# A nanobody against a Burkholderiaceae XRE family regulator

The nanobody in this study covered a mostly helical surface on an XRE family transcriptional regulator from Burkholderiaceae, where several leucines lay beside acidic and polar side chains. Every structure and outcome here was computed, and binding was never measured.

Target sequence: MPIHYKHPPAKNLADLKAELGLTGKQMADLCWLAGDQHWRKYTNPRDPRPMSAQMLFTMMAQLELDKETLERIFERMRRAGAEFSPVPDGEQQP

Starting nanobody: QVQLVESGGGLVQAGGSLRLSCAASGIKDVIKFMAWYRQDPGKQRALVARISILGVTIYDDSVKGRFTISRDNAKNTVHLQMNSLKPEDTAVYYCNAITLITGENYWGQGTQVTVSS

Modelled complex:
């Protein structure tokens, strides 16, 4: 099904972070970004980077889907040939 | 040191209302889901209602339109407003929390709800 998409305003993304009570690092992790410095590019009040539909979907899916459903999706990604694994507890990706 | 403390259970006549509350403490992760489960004697716990950190709710069909789940993310509390109670709603109700980063599953000790005719 084709989708028309317009990215959220930077203010709305900043407000979402505040409402969730998450750090910039945690928001970056939900978007599979390398760190807080990358998250800040999407909430920059003067020159924000537009968030792709794929990135927003990744964030929302991790917040809404149970662990079992997420794990089934990850397994299907691996079956498609991707090398994919969650970062172990306490470790960070660059 | 993790504690989920339920309150608000008790005895009520059919058609009445109760408000269950649960406060989570000692959890150092963000709580992704908060939920209420019920357990009948000799049965496994069954989901009654769940609410995500984004406020999205799921209800068992038997309680839809009568029960409302809500949460306060800042206080790590969850509530279940139980209206139009029926004798079949009688059960032990358990609070449940699932953490975002670690995926840990925490349970309260349960609170009895008894609905008499």
């Amino acid at each position: 099904m084709p989708i028309h998409y317009k990215h959220p305003p930077a203010k709305n993304l900043a407000d979402l972070k505040a409402e969730l009570g998450l750090t910039g690092k945690q928001m970056a992790d939900l978007c599979w970004l390398a760190g807080d410095q990358h998250w800040r590019k999407y909430t920059n009040p003067r020159d924000p980077r537009p968030m792709s539909a794929q990135m927003l979907f990744t964030m929302m899916a991790q917040l809404e889907l149970d662990k079992e459903t997420l794990e089934r999706i990850f397994e299907r990604m691996r079956r498609a040939g991707a090398e994919f694994s969650p970062v172990p507890d306490g470790e960070q990706q660059p | 040191q993790v504690q989920l403390v339920e309150s608000g259970g008790g005895l009520v006549q059919a058609g009445g209302s109760l408000r269950l509350s649960c406060a989570a403490s000692g959890i150092k992760d963000v709580i992704k889901f908060m939920a209420w489960y019920r357990q009948d004697p000799g049965k496994q716990r069954a989901l009654v209602a769940r609410i995500s950190i984004l406020g999205v709710t799921i209800y068992d069909d038997s309680v839809k339109g009568r029960f409302t789940i809500s949460r306060d993310n800042a206080k790590n509390t969850v509530h279940l407003q139980m209206n139009s109670l029926k004798p079949e709603d009688t059960a032990v109700y358990y609070c449940n929390a699932i953490t975002l980063i670690t995926g840990e599953n925490y349970w309260g000790q349960g609170t009895q709800v008894t609905v008499s005719s």

Residues are numbered sequentially along each chain, without an antibody numbering scheme. All changes were in the nanobody, whose binding loops are CDR1, CDR2 and CDR3. Each mutant was made from, and compared with, the best design so far.

## CDR2 and the flank of CDR3

V56G removed a CDR2 side chain that rested against target E64. The mutant ranked higher, and the change was kept. Glycine hardly reached E64, so the gain may have come from relieving crowding or freeing the loop backbone.

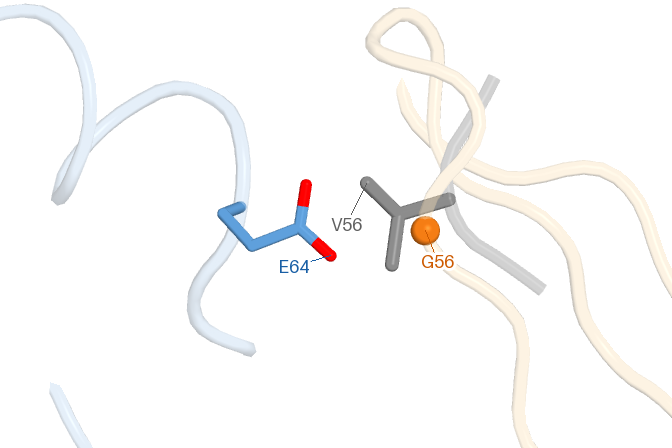
V56G is shown with the old residue in gray, the new one in orange and target E64 in blue. Only one of the repeated predictions is pictured each time, with dashes for its possible hydrogen bonds; only those that persist from model to model count as bonds in the text.

N105E replaced a CDR3 asparagine that had no stable contact with the target. The ranking was essentially unchanged, and N105 stayed. Glutamate found no partner either.

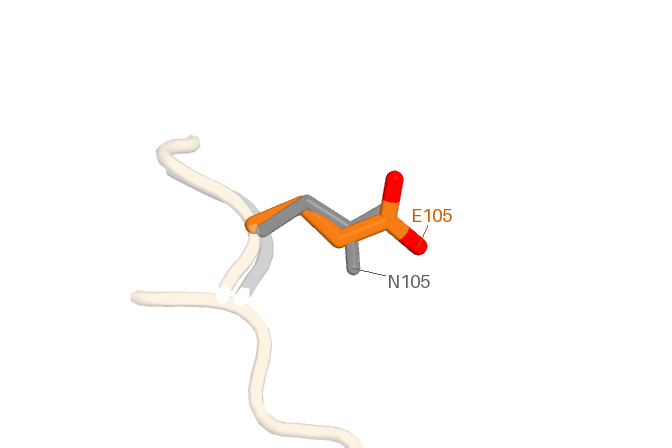
N105E is shown with no target residue close enough to draw.

## The loops around target residues 62 to 66

K32N+S52H+I53W altered CDR1 and CDR2. Binder K32 had hydrogen-bonded to the backbone of target Q62 and L65 and leaned on L63. Binder S52 had hydrogen-bonded to target E64, and I53 had touched target L20 and L63. This mutant ranked far lower, and it could not be placed reliably on the target. Lost hydrogen bonds or added bulk could each have been responsible.

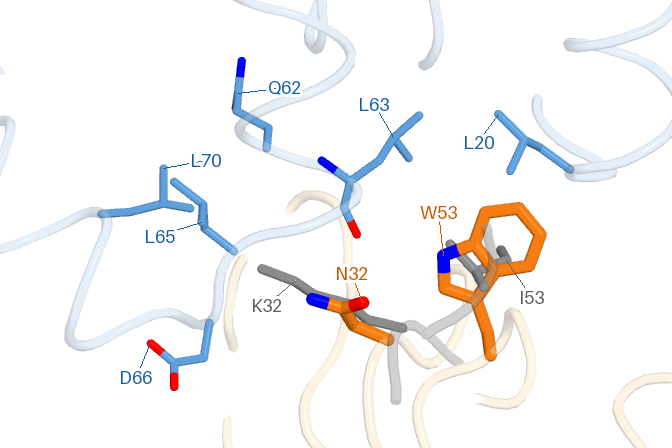
K32N and I53W are shown with target L20, Q62, L63 and L65.

K32I+F33W+S52Y replaced the same two hydrogen-bonding residues along with F33, whose CDR1 ring lay across target E64, L65 and D66. It was predicted to diminish binding sharply, and its position on the target was uncertain. An isoleucine side chain cannot donate lysine's hydrogen bonds, and the larger rings may not have fitted.

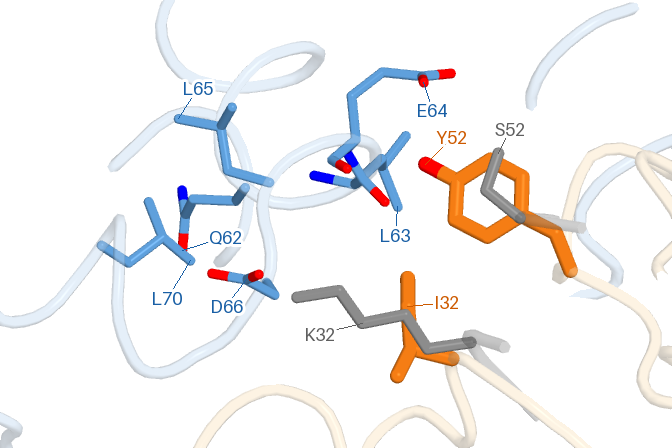
K32I and S52Y are shown with target Q62 through D66 and L70.

F33Q+L54Y+L100G changed that ring and two leucines: L54 in CDR2 had touched target M60 and L63, and L100 in CDR3 had touched target L22 and L63. The result ranked far worse, again without a trustworthy arrangement of the complex. Nonpolar packing was probably disturbed, though no single change could be blamed.

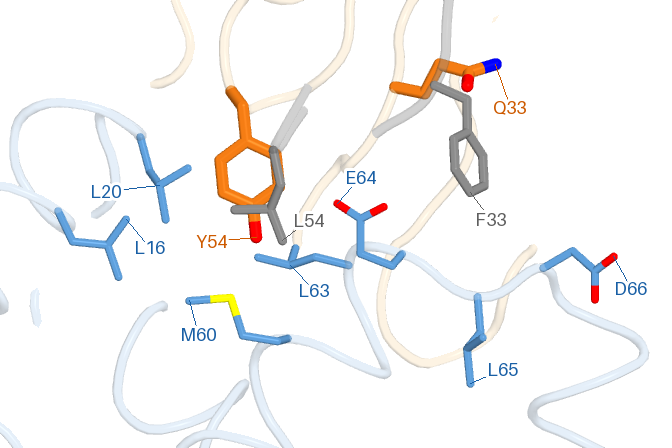
L54Y and F33Q are shown with target L16, L20, M60 and L63 through D66.

F33I changed only the ring spanning target E64, L65 and D66. It ranked far lower. Isoleucine retained just D66, and binder L54 lost target M60. A short, branched side chain apparently could not cover this stretch as a flat ring did, despite being hydrophobic too.

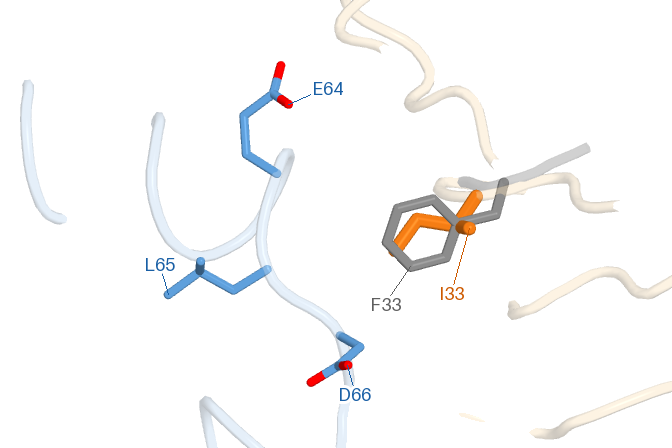
F33I is shown with target E64, L65 and D66.

## The target surface from L20 to L30

V30T+I101F changed a CDR1 valine lying against target L22 and a CDR3 isoleucine that grazed target Q26. The pair was predicted to boost binding and was carried forward. Binder T30 still touched L22, while F101 met target L22, Q26 and L30. The ring's greater reach was a plausible cause, although neither change was made alone.

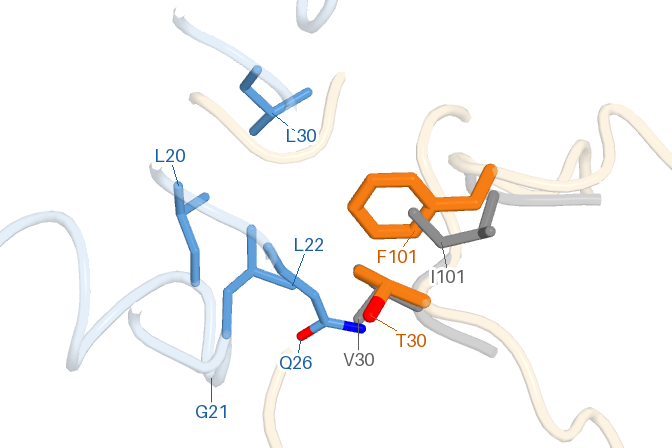
I101F and V30T are shown with target L20, G21, L22, Q26 and L30.

F101H put a smaller, more polar ring where phenylalanine had contacted target L22, Q26 and L30. The mutant ranked lower. Histidine only brushed Q26, suggesting that the two leucines were better matched by a nonpolar ring.

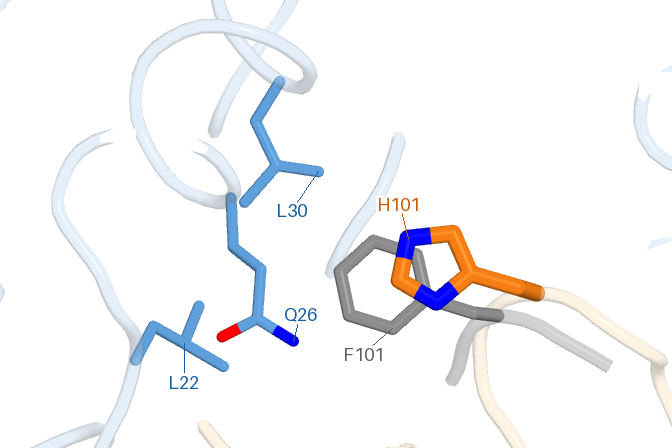
F101H is shown with target L22, Q26 and L30.

I53V+G56R shortened the CDR2 side chain touching target L20 and L63 and replaced the glycine just within reach of target E64. It ranked worse. Valine kept L20 but lost L63, while arginine lay against E64 with no salt bridge predicted. Either reduced packing or renewed bulk at position 56 could explain the drop.

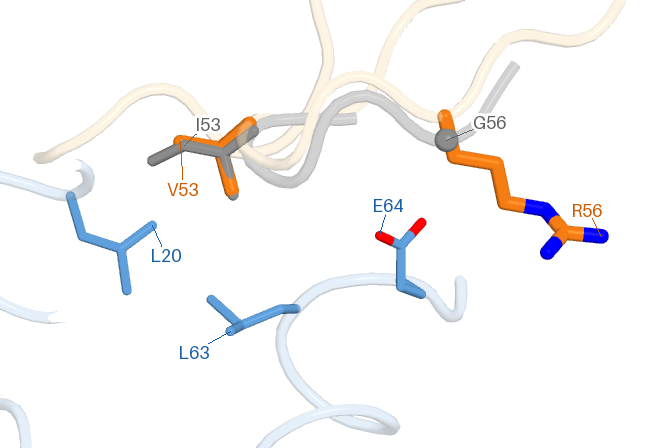
I53V and G56R are shown with target L20, L63 and E64.

## The acidic stretch and the neighboring leucines

F33L+R50Q changed the ring over target E64, L65 and D66, plus a CDR2 arginine that lightly touched E64 and D66. Predicted binding was greatly diminished. Leucine missed L65, and glutamine only grazed E64. Binder I53 lost target L63 and binder L54 lost E64, although L100 gained target L30. Losing the ring probably mattered, but so might removing a positive charge near two acids.

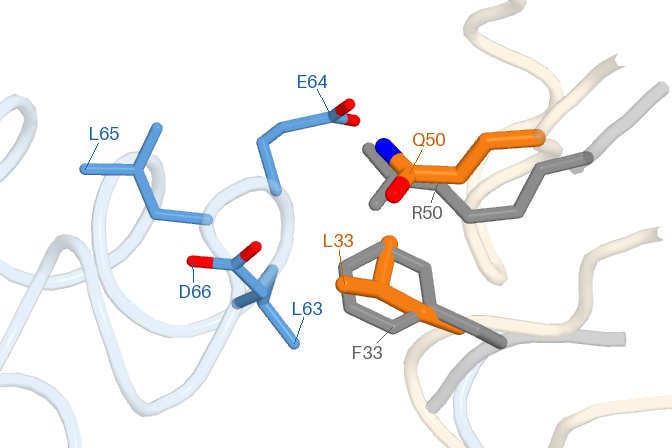
F33L and R50Q are shown with target L63 through D66.

I53M+F101Y replaced the isoleucine on target L20 and L63 and added a hydroxyl to the ring on target L22, Q26 and L30. This combination ranked lower. Methionine touched L20 and L22, and tyrosine retained only a faint contact with Q26. The hydroxyl may have been hard to accommodate beside leucines, though methionine's shift could also have contributed.

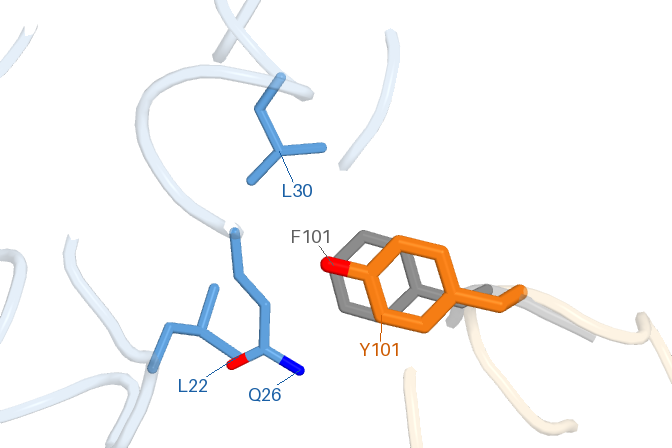
F101Y is shown with target L22, Q26 and L30.

D29A+G56I changed a CDR1 aspartate with no lasting target contact and the glycine at the edge of target E64. It ranked far worse. Alanine had no partner, while isoleucine pressed against E64 as the original valine had. A branched hydrophobic group may have crowded this carboxylate or strained the loop, so an added contact need not help.

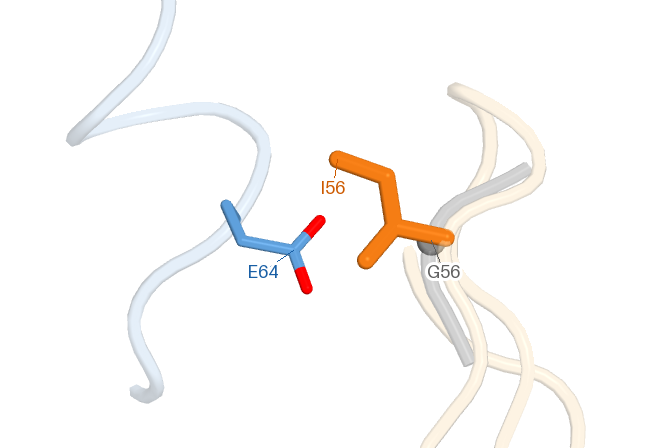
G56I is shown with target E64.

D29A+I58Y+F101I changed two residues without stable contacts, in CDR1 and CDR2, and removed the ring from target L22, Q26 and L30. The mutant ranked lower. Binder A29 and Y58 remained unengaged, and I101 only skimmed target Q26 and D89. Binder T30 gained a hydrogen bond to the backbone of target L20, while I53 lost target L63. Lost packing likely outweighed the new bond.

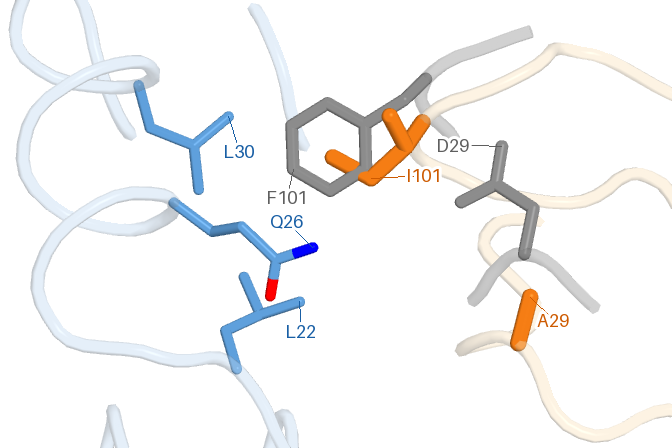
F101I and D29A are shown with target L22, Q26 and L30.

F33K substituted a flexible, positively charged chain for the ring on target E64, L65 and D66. It was predicted to diminish binding greatly. Lysine touched E64 and hydrogen-bonded to its backbone but left L65 and D66. Binder L54 traded target E64 for L20, L100 gained target L30, and I53 lost target L63. Complementary charge seemed a poor substitute for the ring's broad face.

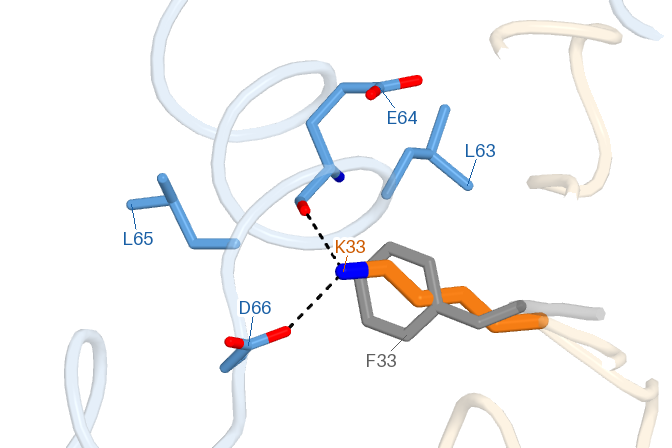
F33K is shown with target L63 through D66.

G56I+F101I placed isoleucine at both the glycine bordering target E64 and the ring covering target L22, Q26 and L30. The pair ranked far lower. Binder I56 lay against E64, L54 lost that contact, and I101 scarcely reached Q26. Crowding in CDR2 may have compounded lost packing in CDR3.

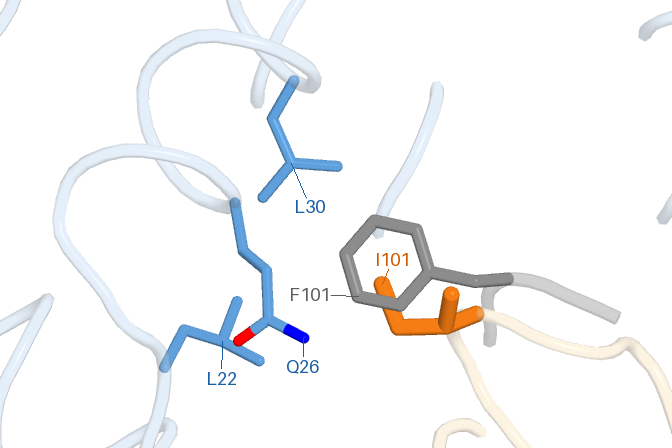
F101I is shown with target L22, Q26 and L30.

## The rim and center of the interface

K28T removed a CDR1 charge that had no consistent target partner. The ranking held about level, and K28 was retained. Threonine also made no stable contact, as expected for a position outside the interface.

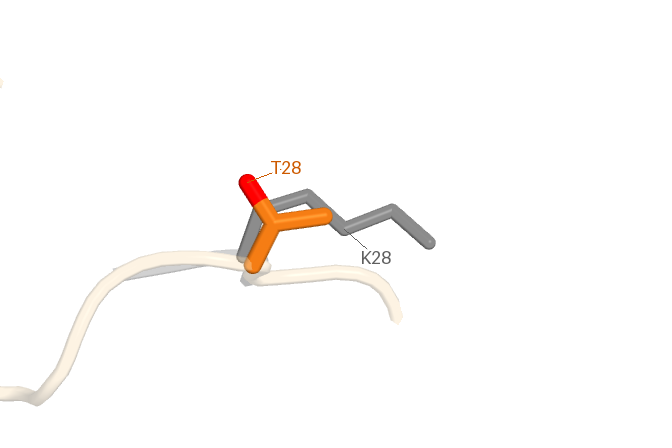
K28T is shown with no target residue close enough to draw.

L54M+L100V changed two binder leucines, the first then touching target L63 and E64 and the second target L22 and L63. It ranked worse. Methionine kept both contacts and added target L16 and M60, whereas valine only grazed target L30 and L63. Shortening position 100 may have cost more than methionine offered, but their effects were not separated.

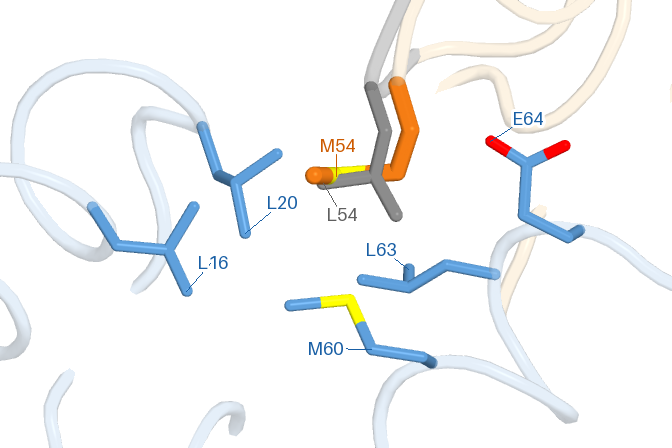
L54M is shown with target L16, L20, M60, L63 and E64.

D29E+G56S+G103H changed the unengaged CDR1 aspartate, the glycine that skimmed target E64, and a CDR3 glycine with no stable contact. The mutant ranked higher and became the best design so far. Binder S56 hydrogen-bonded to E64, H103 rested against target K67, and E29 had no partner. Binder L100 gained target L30, while I53 lost target L63. Serine was plausibly small and polar enough to suit the carboxylate, though the credit could not be divided among the three changes.

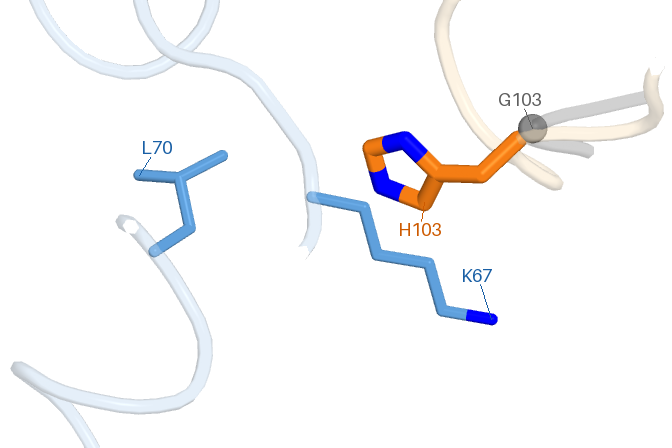
G103H is shown with target K67 and L70.

N105E was made again in this new background, where the asparagine still lacked a stable target contact. It ranked about the same and was not kept. Glutamate again remained unengaged.

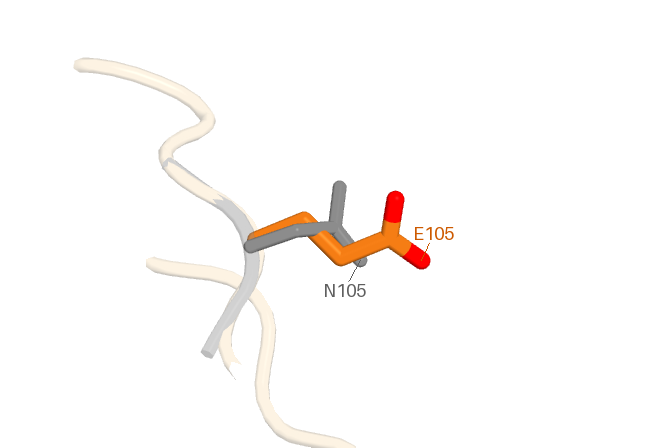
N105E is shown without target residues, none being near enough to draw.

## What this target wants from a binder

The best design overall carried D29E+V30T+G56S+I101F+G103H. It ranked far higher than the starting nanobody, and its interface was predicted with confidence.

Final nanobody: QVQLVESGGGLVQAGGSLRLSCAASGIKETIKFMAWYRQDPGKQRALVARISILGSTIYDDSVKGRFTISRDNAKNTVHLQMNSLKPEDTAVYYCNAITLFTHENYWGQGTQVTVSS

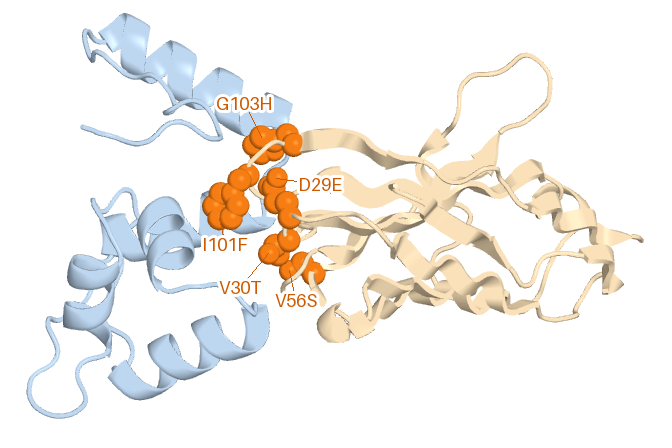
The final complex is shown with the target in pale blue, the binder in pale orange and side chains that differ from the start as orange spheres.

The predictions favored phenylalanine at two binder positions: F33 across target E64, L65 and D66, and F101 against target Q26 and L30. Around them, binder T30, I53, L54 and L100 covered the target's leucines. Binder K32 hydrogen-bonded to the backbone of target Q62 and L65, and S52 to target E64, although neither was changed alone. Position 56 did best with a small residue, either glycine or a serine that also bonded to E64, and H103 added a contact with target K67.

The predictions disfavored aliphatic or charged replacements for F33 and histidine at 101. Combinations also ranked lower when they included tyrosine or isoleucine at 101, a bulky residue at 56, a shorter one at 100, or any tested replacement for I53. The changes tried at binder positions 28 and 105 made little difference.